# Editing a nanobody against a Subtercola 3-hydroxyacyl-CoA dehydrogenase

The target, 3-hydroxyacyl-CoA dehydrogenase from Subtercola: MEPRVSEPHDTEPQGILESLTLSVLEVLAGVRDLDQMARWVSEDVYRHLMQRVVLSARARQVKGERFIRPTFTIGRTVHSEPAPGIIEGVVIVHGKARTRAVALRLERLESRWRASAINVL

The starting nanobody, numbered sequentially along its chain: EVQLVESGGGVVQPGGSLRLSCAASGFTFRYSIMYWYRQAAGIERELIASIGALGSTDYVDSVKGRFTISRDNSENTMYLQMNSLRAEDTGLYYCAAFVFERRSGREYWGQGTLVTVSS

In silico complex, binder last:
């Protein structure tokens, strides 16, 4: 078993935004370990996701249903670069029951991008 | 300064047990991801167990059911309970941590504690 695998260092904003979005949704769905995202997010985002993971897991327990692996399809991704080293984007994701939007802010640190904000709308 | 200090290694017979400890300082332990690695002579260091900030654990197949990783956030300490030890478990055991910092996370390593399993 390796240390948590790092995501590729991609300079393409759309690919990074979409990869992080799918990872976040999988983490909240309970099918991806939160720790797999640790290298790609700020401490504040990680703490926020920890809280969301606990709440999502409690909601699944209350329903008494073993979770069915969700299927997500990327719809649209829009982004802008409001300042050097900063990307703001929204990724539209289609699930079985509904469409969701995920808003992200990425900041460049050395040779890598880190999510400094992630909001699932 | 981040420090990780392993203890609890020693010599034990096959089938025996040992409990390793890793005392951590210099960072916010409860938000870290903690790891145990081992290194046998002539072999690359192997990740054998991990424990996340929320307590999720993972193990390499060769130690599942025999080793248990745990953490105590009030004591800033991680543990590895090793049961049913085998000669192949002999090696230098390292504590490692992925530590969150404001701008990015970093990995830190202890110096290791020696475990010898021999009859």
């Amino acid at each position: 078993m390796e240390p948590r695998v790092s995501e590729p260092h991609d300079t393409e904003p759309q690919g990074i935004l979409e990869s992080l979005t799918l990872s976040v949704l999988e983490v909240l769905a309970g099918v991806r370990d939160l720790d797999q995202m640790a290298r790609w997010v700020s401490e504040d985002v990680y703490r926020h996701l920890m809280q969301r993971v606990v709440l999502s897991a409690r909601a699944r327990q209350v329903k008494g249903e073993r979770f069915i692996r969700p299927t997500f399809t990327i719809g649209r991704t829009v982004h802008s670069e409001p300042a050097p080293g900063i990307i703001e984007g929204v990724v539209i994701v289609h699930g079985k029951a509904r469409t969701r939007a995920v808003a992200l802010r990425l900041e460049r640190l050395e040779s890598r991008w880190r999510a400094s904000a992630i909001n699932v709308l | 300064e981040v420090q990780l200090v392993e203890s609890g290694g020693g010599v034990v017979q096959p089938g025996g047990s040992l409990r390793l400890s890793c005392a951590a300082s210099g960072f916010t332990f409860r938000y870290s991801i903690m790891y145990w690695y081992r290194q046998a002579a002539g072999i690359e260091r192997e990740l054998i167990a991990s424990i996340g900030a929320l307590g999720s654990t993972d193990y390499v197949d060769s130690v599942k059911g025999r080793f248990t990783i745990s953490r105590d956030n009030s004591e800033n300490t991680m543990y590895l309970q090793m049961n049913s030890l085998r000669a192949e478990d002999t090696g230098l055991y390292y504590c490692a941590a992925f530590v969150f910092e404001r701008r990015s996370g970093r990995e830190y390593w202890g110096q290791g504690t020696l475990v010898t399993v021999s009859s």

Every structure and binding outcome here is a computational prediction, and none comes from an assay.

## D58M

Replacing the nanobody's framework aspartate D58 with methionine makes predicted affinity fall sharply. The aspartate rests against the target's M1, whereas the methionine candidate has no reliably modelled binding position. An oily side chain may be a poor substitute for a charged one here, though no contacts are available to confirm that. The starting design remains the baseline.

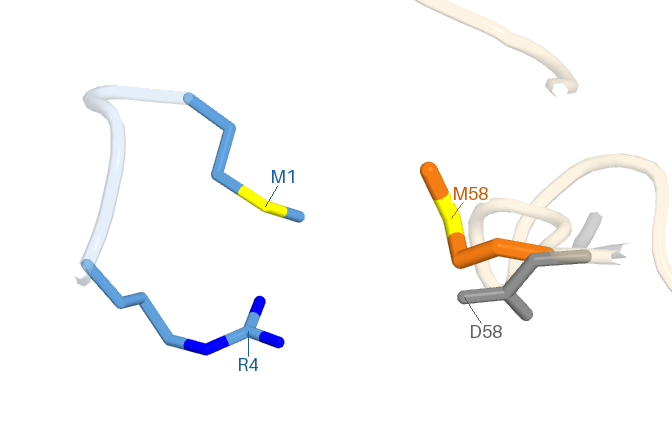
D58M beside target M1 and R4, with the old side chain in gray, the new one in orange and target residues in blue. These views use one predicted model apiece and draw its polar contacts as dashes; only those that persist from model to model count as bonds in the text.

## S104G

S104G, in the nanobody's CDR3 loop, ranks higher. Serine only grazes the target's L109 and R114, and glycine does the same, so the contacts don't explain the gain. Glycine allows backbone shapes that other residues resist, which may help the loop settle. S104G joins the baseline.

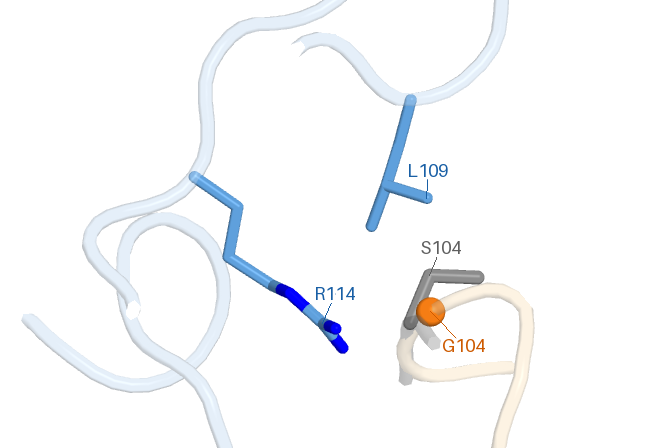
S104G near target L109 and R114.

## F98D

With F98D in CDR3, the nanobody is far less likely to bind, by the model. The phenylalanine lies against A38 and R39 on a target helix, and with aspartate no convincing complex emerges. A negative charge might seem a good partner for an arginine, but it probably cannot replace the ring's broad nonpolar surface. The baseline keeps F98.

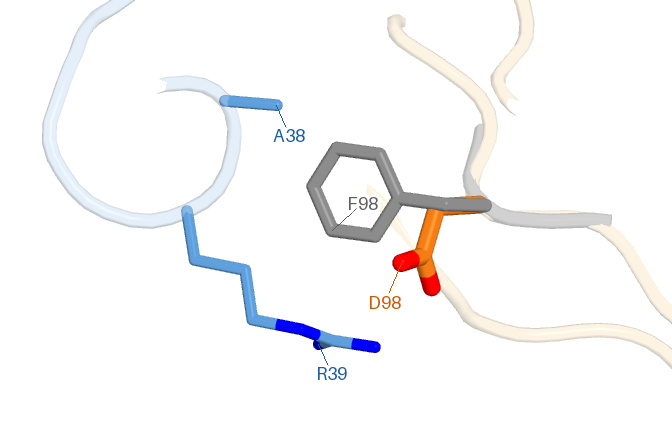
F98D, laid onto the earlier design's pose, with target A38 and R39.

## R30V

The CDR1 edit R30V leaves predicted affinity about where it was. Arginine just brushes the target's M50, and valine makes no lasting contact at all. This position seems to sit at the rim of the interface, where losing a charge costs little. The edit is not carried forward.

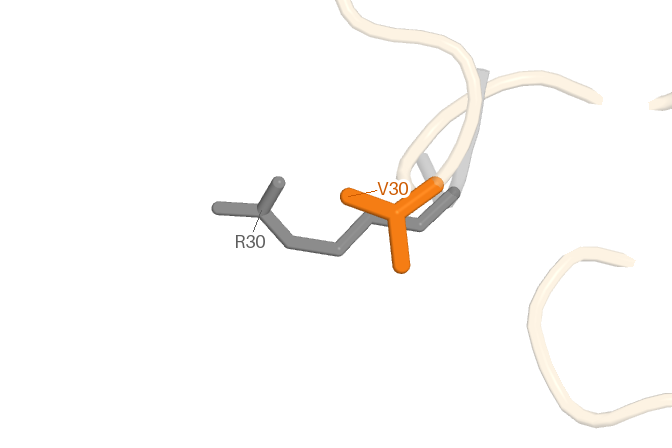
R30V, with no target residue close enough to be drawn.

## E107D

Shortening an acidic CDR3 side chain with E107D is predicted to strengthen binding. Glutamate both leans on the target's R39 and forms a salt bridge with it, a close pairing of opposite charges. Aspartate gives up the packing but keeps the bridge. Being one carbon shorter, it may hold the charge in place with less freedom of movement to lose. The baseline now carries S104G+E107D.

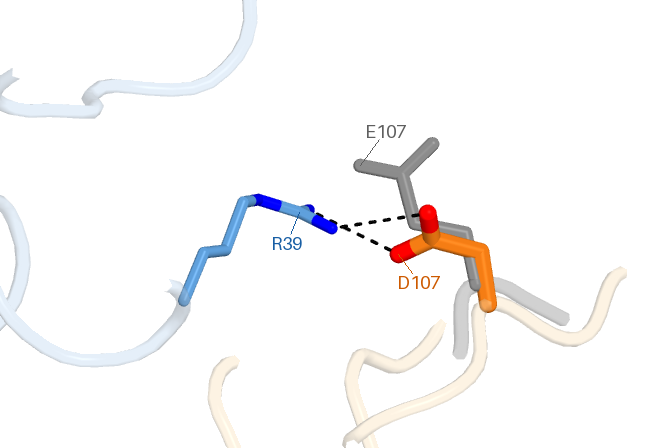
E107D next to target R39.

## D58K

Reversing a framework charge with D58K produces a candidate that ranks about level. In the current baseline, D58 has only a faint contact with the target's M1. Lysine instead forms a salt bridge with the target's D33. Salt bridges open to water often add little, which could be the case here. Set beside D58M, this suggests that the position accepts either charge more readily than a nonpolar chain. D58 stays.

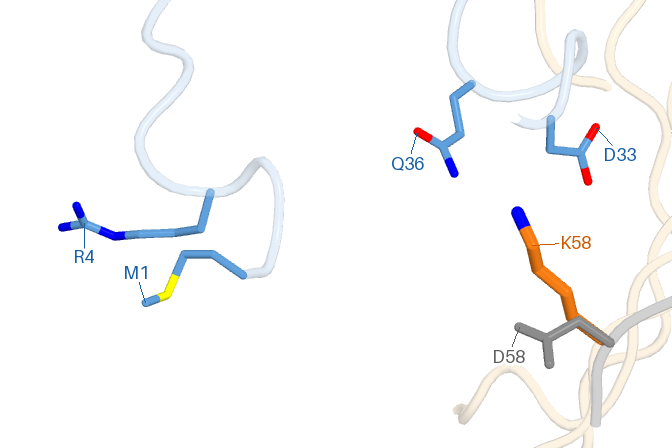
D58K among target M1, R4, D33 and Q36.

## Y31W

Predicted affinity falls when Y31W puts a larger ring in CDR1. Tyrosine hydrogen-bonds to the target's R47 and sits against R47 and M50. Tryptophan keeps both neighbours without the hydrogen bond, and the nanobody's L54 loses its contact with target V53. That second change suggests the extra bulk nudges the nearby CDR2 loop out of place. The baseline is unchanged.

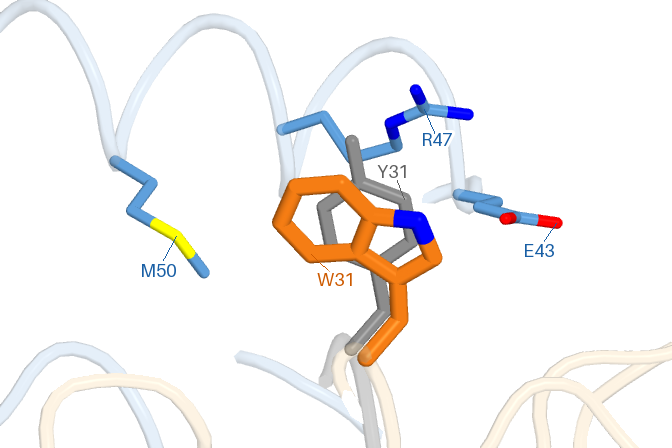
Y31W with target E43, R47 and M50.

## Y31D

Y31D, a small acid at the same CDR1 position, also ranks lower. Aspartate makes a salt bridge with the target's R47, but it gives up tyrosine's packing against R47 and M50 and sits close to the target's similarly charged E43. The nanobody's A53 also parts from M50. Repulsion and lost nonpolar contact plausibly outweigh the new bridge, and the edit is dropped.

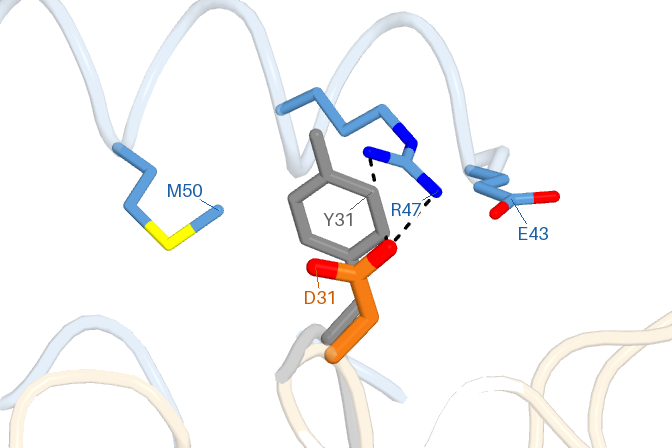
Y31D with target E43, R47 and M50.

## I33T

I33T, further along CDR1, makes no clear difference to predicted binding. Isoleucine presses on the target's D35, while the smaller, more polar threonine only skims D35 and Y46. In CDR2, L54 gains a contact with target L34 as A53 loses one with target M50. These shifts may roughly cancel. The baseline retains I33.

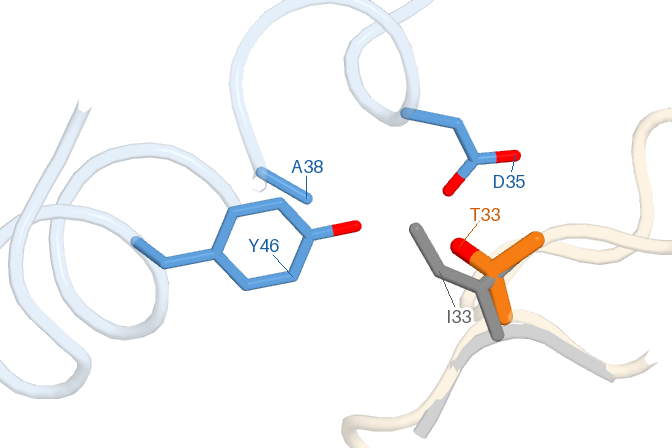
I33T near target D35, A38 and Y46.

## S56K

The candidate with S56K in CDR2 ranks alongside the baseline. Serine hydrogen-bonds to the target's D33, and lysine lies along that same residue and forms a salt bridge with it. One polar interaction appears to stand in for another, with no net benefit from the charge. S56 is kept.

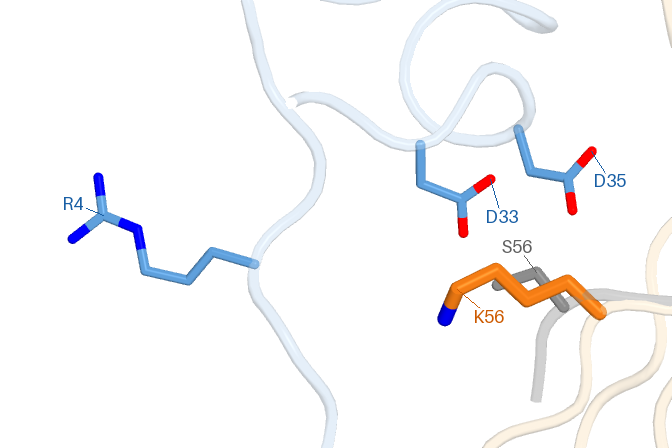
S56K beside target R4, D33 and D35.

## G104Q

Restoring a side chain in CDR3 with G104Q is predicted to weaken binding. Glycine lightly touches the target's L109 and R114, and glutamine keeps only the slight contact with L109. The nanobody's neighbouring R103 gains a backbone hydrogen bond to R114, so the contacts alone don't account for the decline. With glycine ahead of both serine and glutamine, loop shape is a plausible explanation. G104 remains in the baseline.

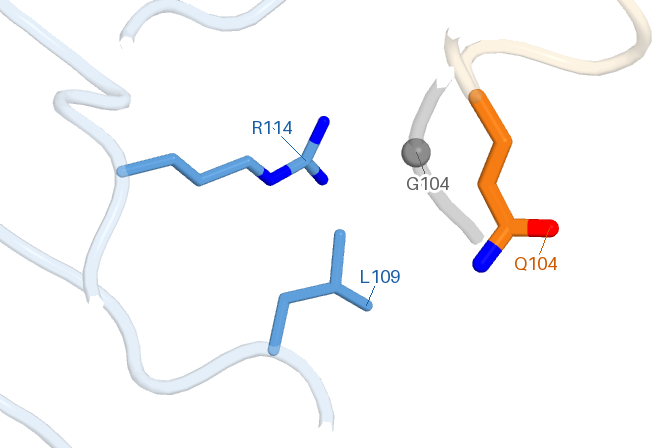
G104Q near target L109 and R114.

## L54W

The CDR2 edit L54W ranks far lower. Leucine fits against M50 and V53 on a target helix, but the tryptophan candidate cannot be placed on the target with confidence. Both side chains are hydrophobic, so the likely problem is size and shape: a rigid double ring may not fit where leucine does. The baseline keeps L54.

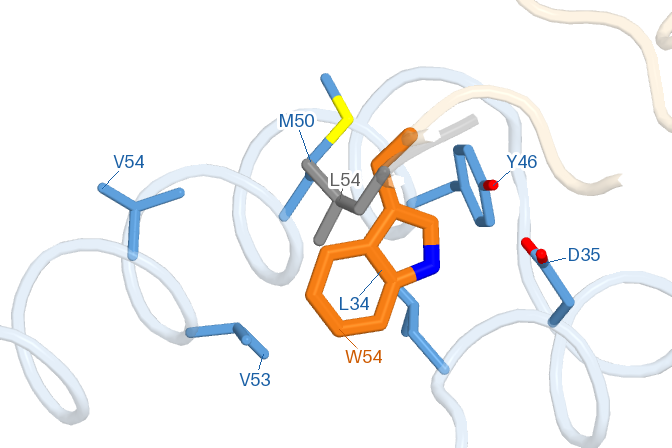
L54W among target L34, D35, Y46, M50, V53 and V54.

## D107Y

Predicted affinity falls steeply with D107Y in CDR3. The edit removes the aspartate that pairs with the target's R39, and the model no longer finds a dependable binding arrangement. Both acids at this position form that salt bridge, so the loss of charge is a likely cause, although tyrosine's bulk could contribute. D107 stays.

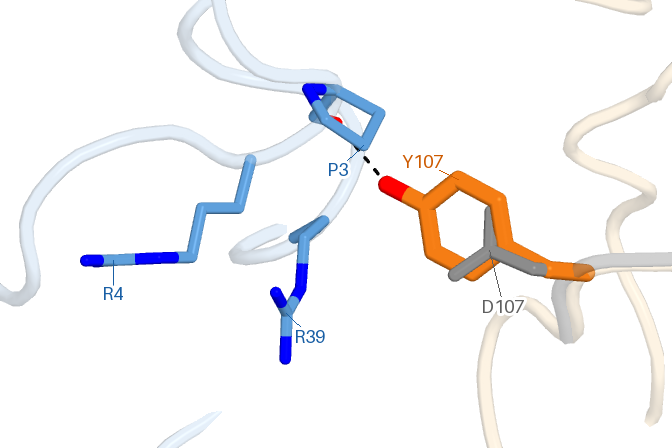
D107Y with target P3, R4 and R39.

## Y31I

Y31I, in CDR1, makes the nanobody more likely to bind, by the model. Isoleucine cannot make tyrosine's hydrogen bond to the target's R47, yet it still nestles against R47 and M50 and adds contact with the target's E43. Even charged residues have nonpolar stretches in their side chains, and a compact hydrophobic group may fit these better than a large ring or an acid does. The hydrogen bond appears dispensable. The baseline becomes Y31I+S104G+E107D.

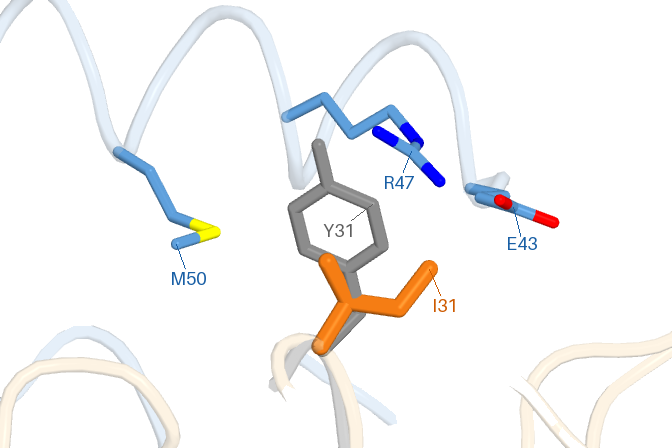
Y31I with target E43, R47 and M50.

## Y35V

Y35V, at the end of CDR1, is predicted to weaken binding greatly. Tyrosine makes only glancing contact with the target's R39, yet the valine candidate yields no trustworthy complex. So slight a contact doesn't explain so large a loss. The ring may instead brace the nanobody's own binding loops. The edit is left out.

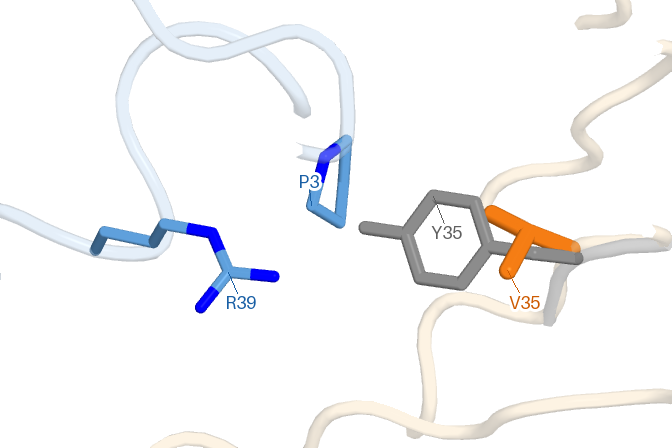
Y35V, laid onto the earlier design's pose, with target P3 and R39.

## R30S

With R30S in CDR1, predicted affinity holds roughly steady. In this baseline, R30 sits near another positive charge, the target's R47, while serine has no consistent partner on the target. Removing the possible repulsion brings no clear gain, which agrees with R30V in suggesting a peripheral position. R30 is retained.

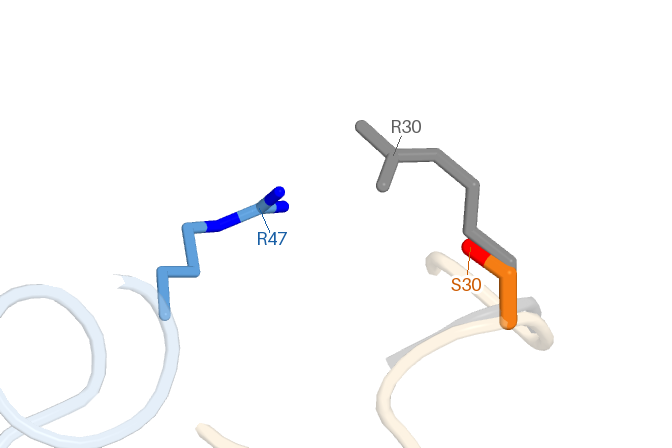
R30S near target R47.

## F98L

The CDR3 edit F98L ranks far below the baseline. Leucine still sits against the target's A38 and R39, as phenylalanine does. Elsewhere in the loop, R103 gains contact with target L109 and F100 loses contact with target S42. These modest shifts don't fully explain the drop. Since aspartate also fares badly here, the flat aromatic ring may be needed to fill the space and position the loop. F98 stays.

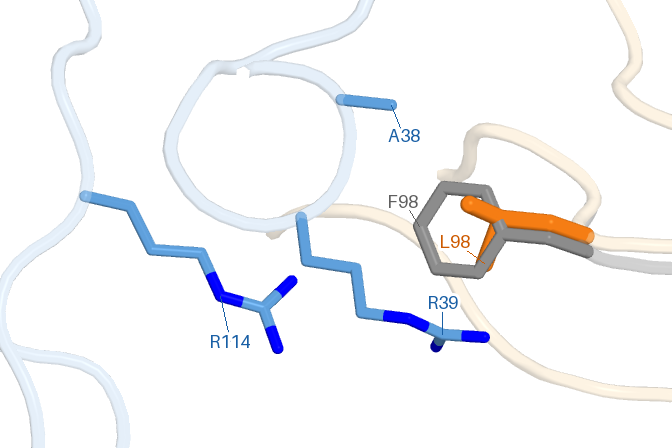
F98L with target A38, R39 and R114.

## Y31I+S104G+E107D

The best design carries these three edits. It ranks far higher than the starting nanobody, and its interface is predicted with confidence.

Its sequence: EVQLVESGGGVVQPGGSLRLSCAASGFTFRISIMYWYRQAAGIERELIASIGALGSTDYVDSVKGRFTISRDNSENTMYLQMNSLRAEDTGLYYCAAFVFERRGGRDYWGQGTLVTVSS

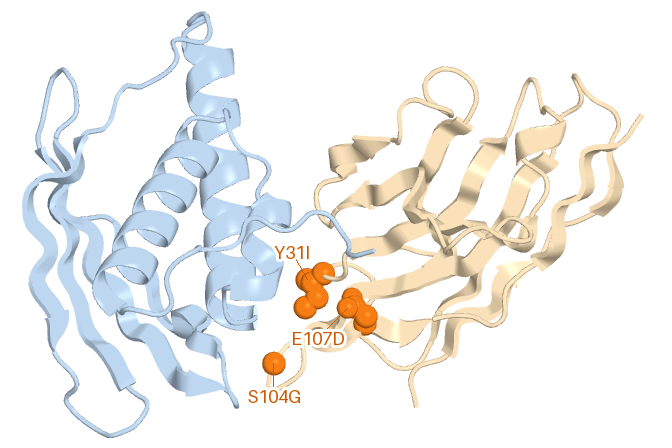
The whole final complex, with the target in pale blue, the nanobody in pale orange and the side chains changed by Y31I+S104G+E107D as orange spheres.

## What this target wants from a binder

The predictions favor closely fitted nonpolar side chains on the target's helices, together with an acid facing its R39. In CDR3, that means an aromatic F98 against target A38 and R39, and aspartate ahead of glutamate at 107 for the salt bridge. Glycine is preferred at 104, possibly for loop shape. The nanobody's F100 spans target A38, S42, E43 and Y46, though no edit tests it.

Around the target's M50, the model favors medium-sized hydrophobic residues: the nanobody's I31 against E43, R47 and M50, and its L54 against M50 and V53. Its A53, also untested, touches target Y46 and M50. Nanobody positions 30, 33 and 56 tolerate the substitutions tried, and new salt bridges to target D33 bring no clear predicted gain.

In the nanobody, the predictions argue against tryptophan at 31 or 54, aspartate at 31, methionine at 58 and glutamine at 104. They also strongly disfavor trading away the acid at 107 or the rings of F98 and Y35, even though Y35 scarcely meets the target.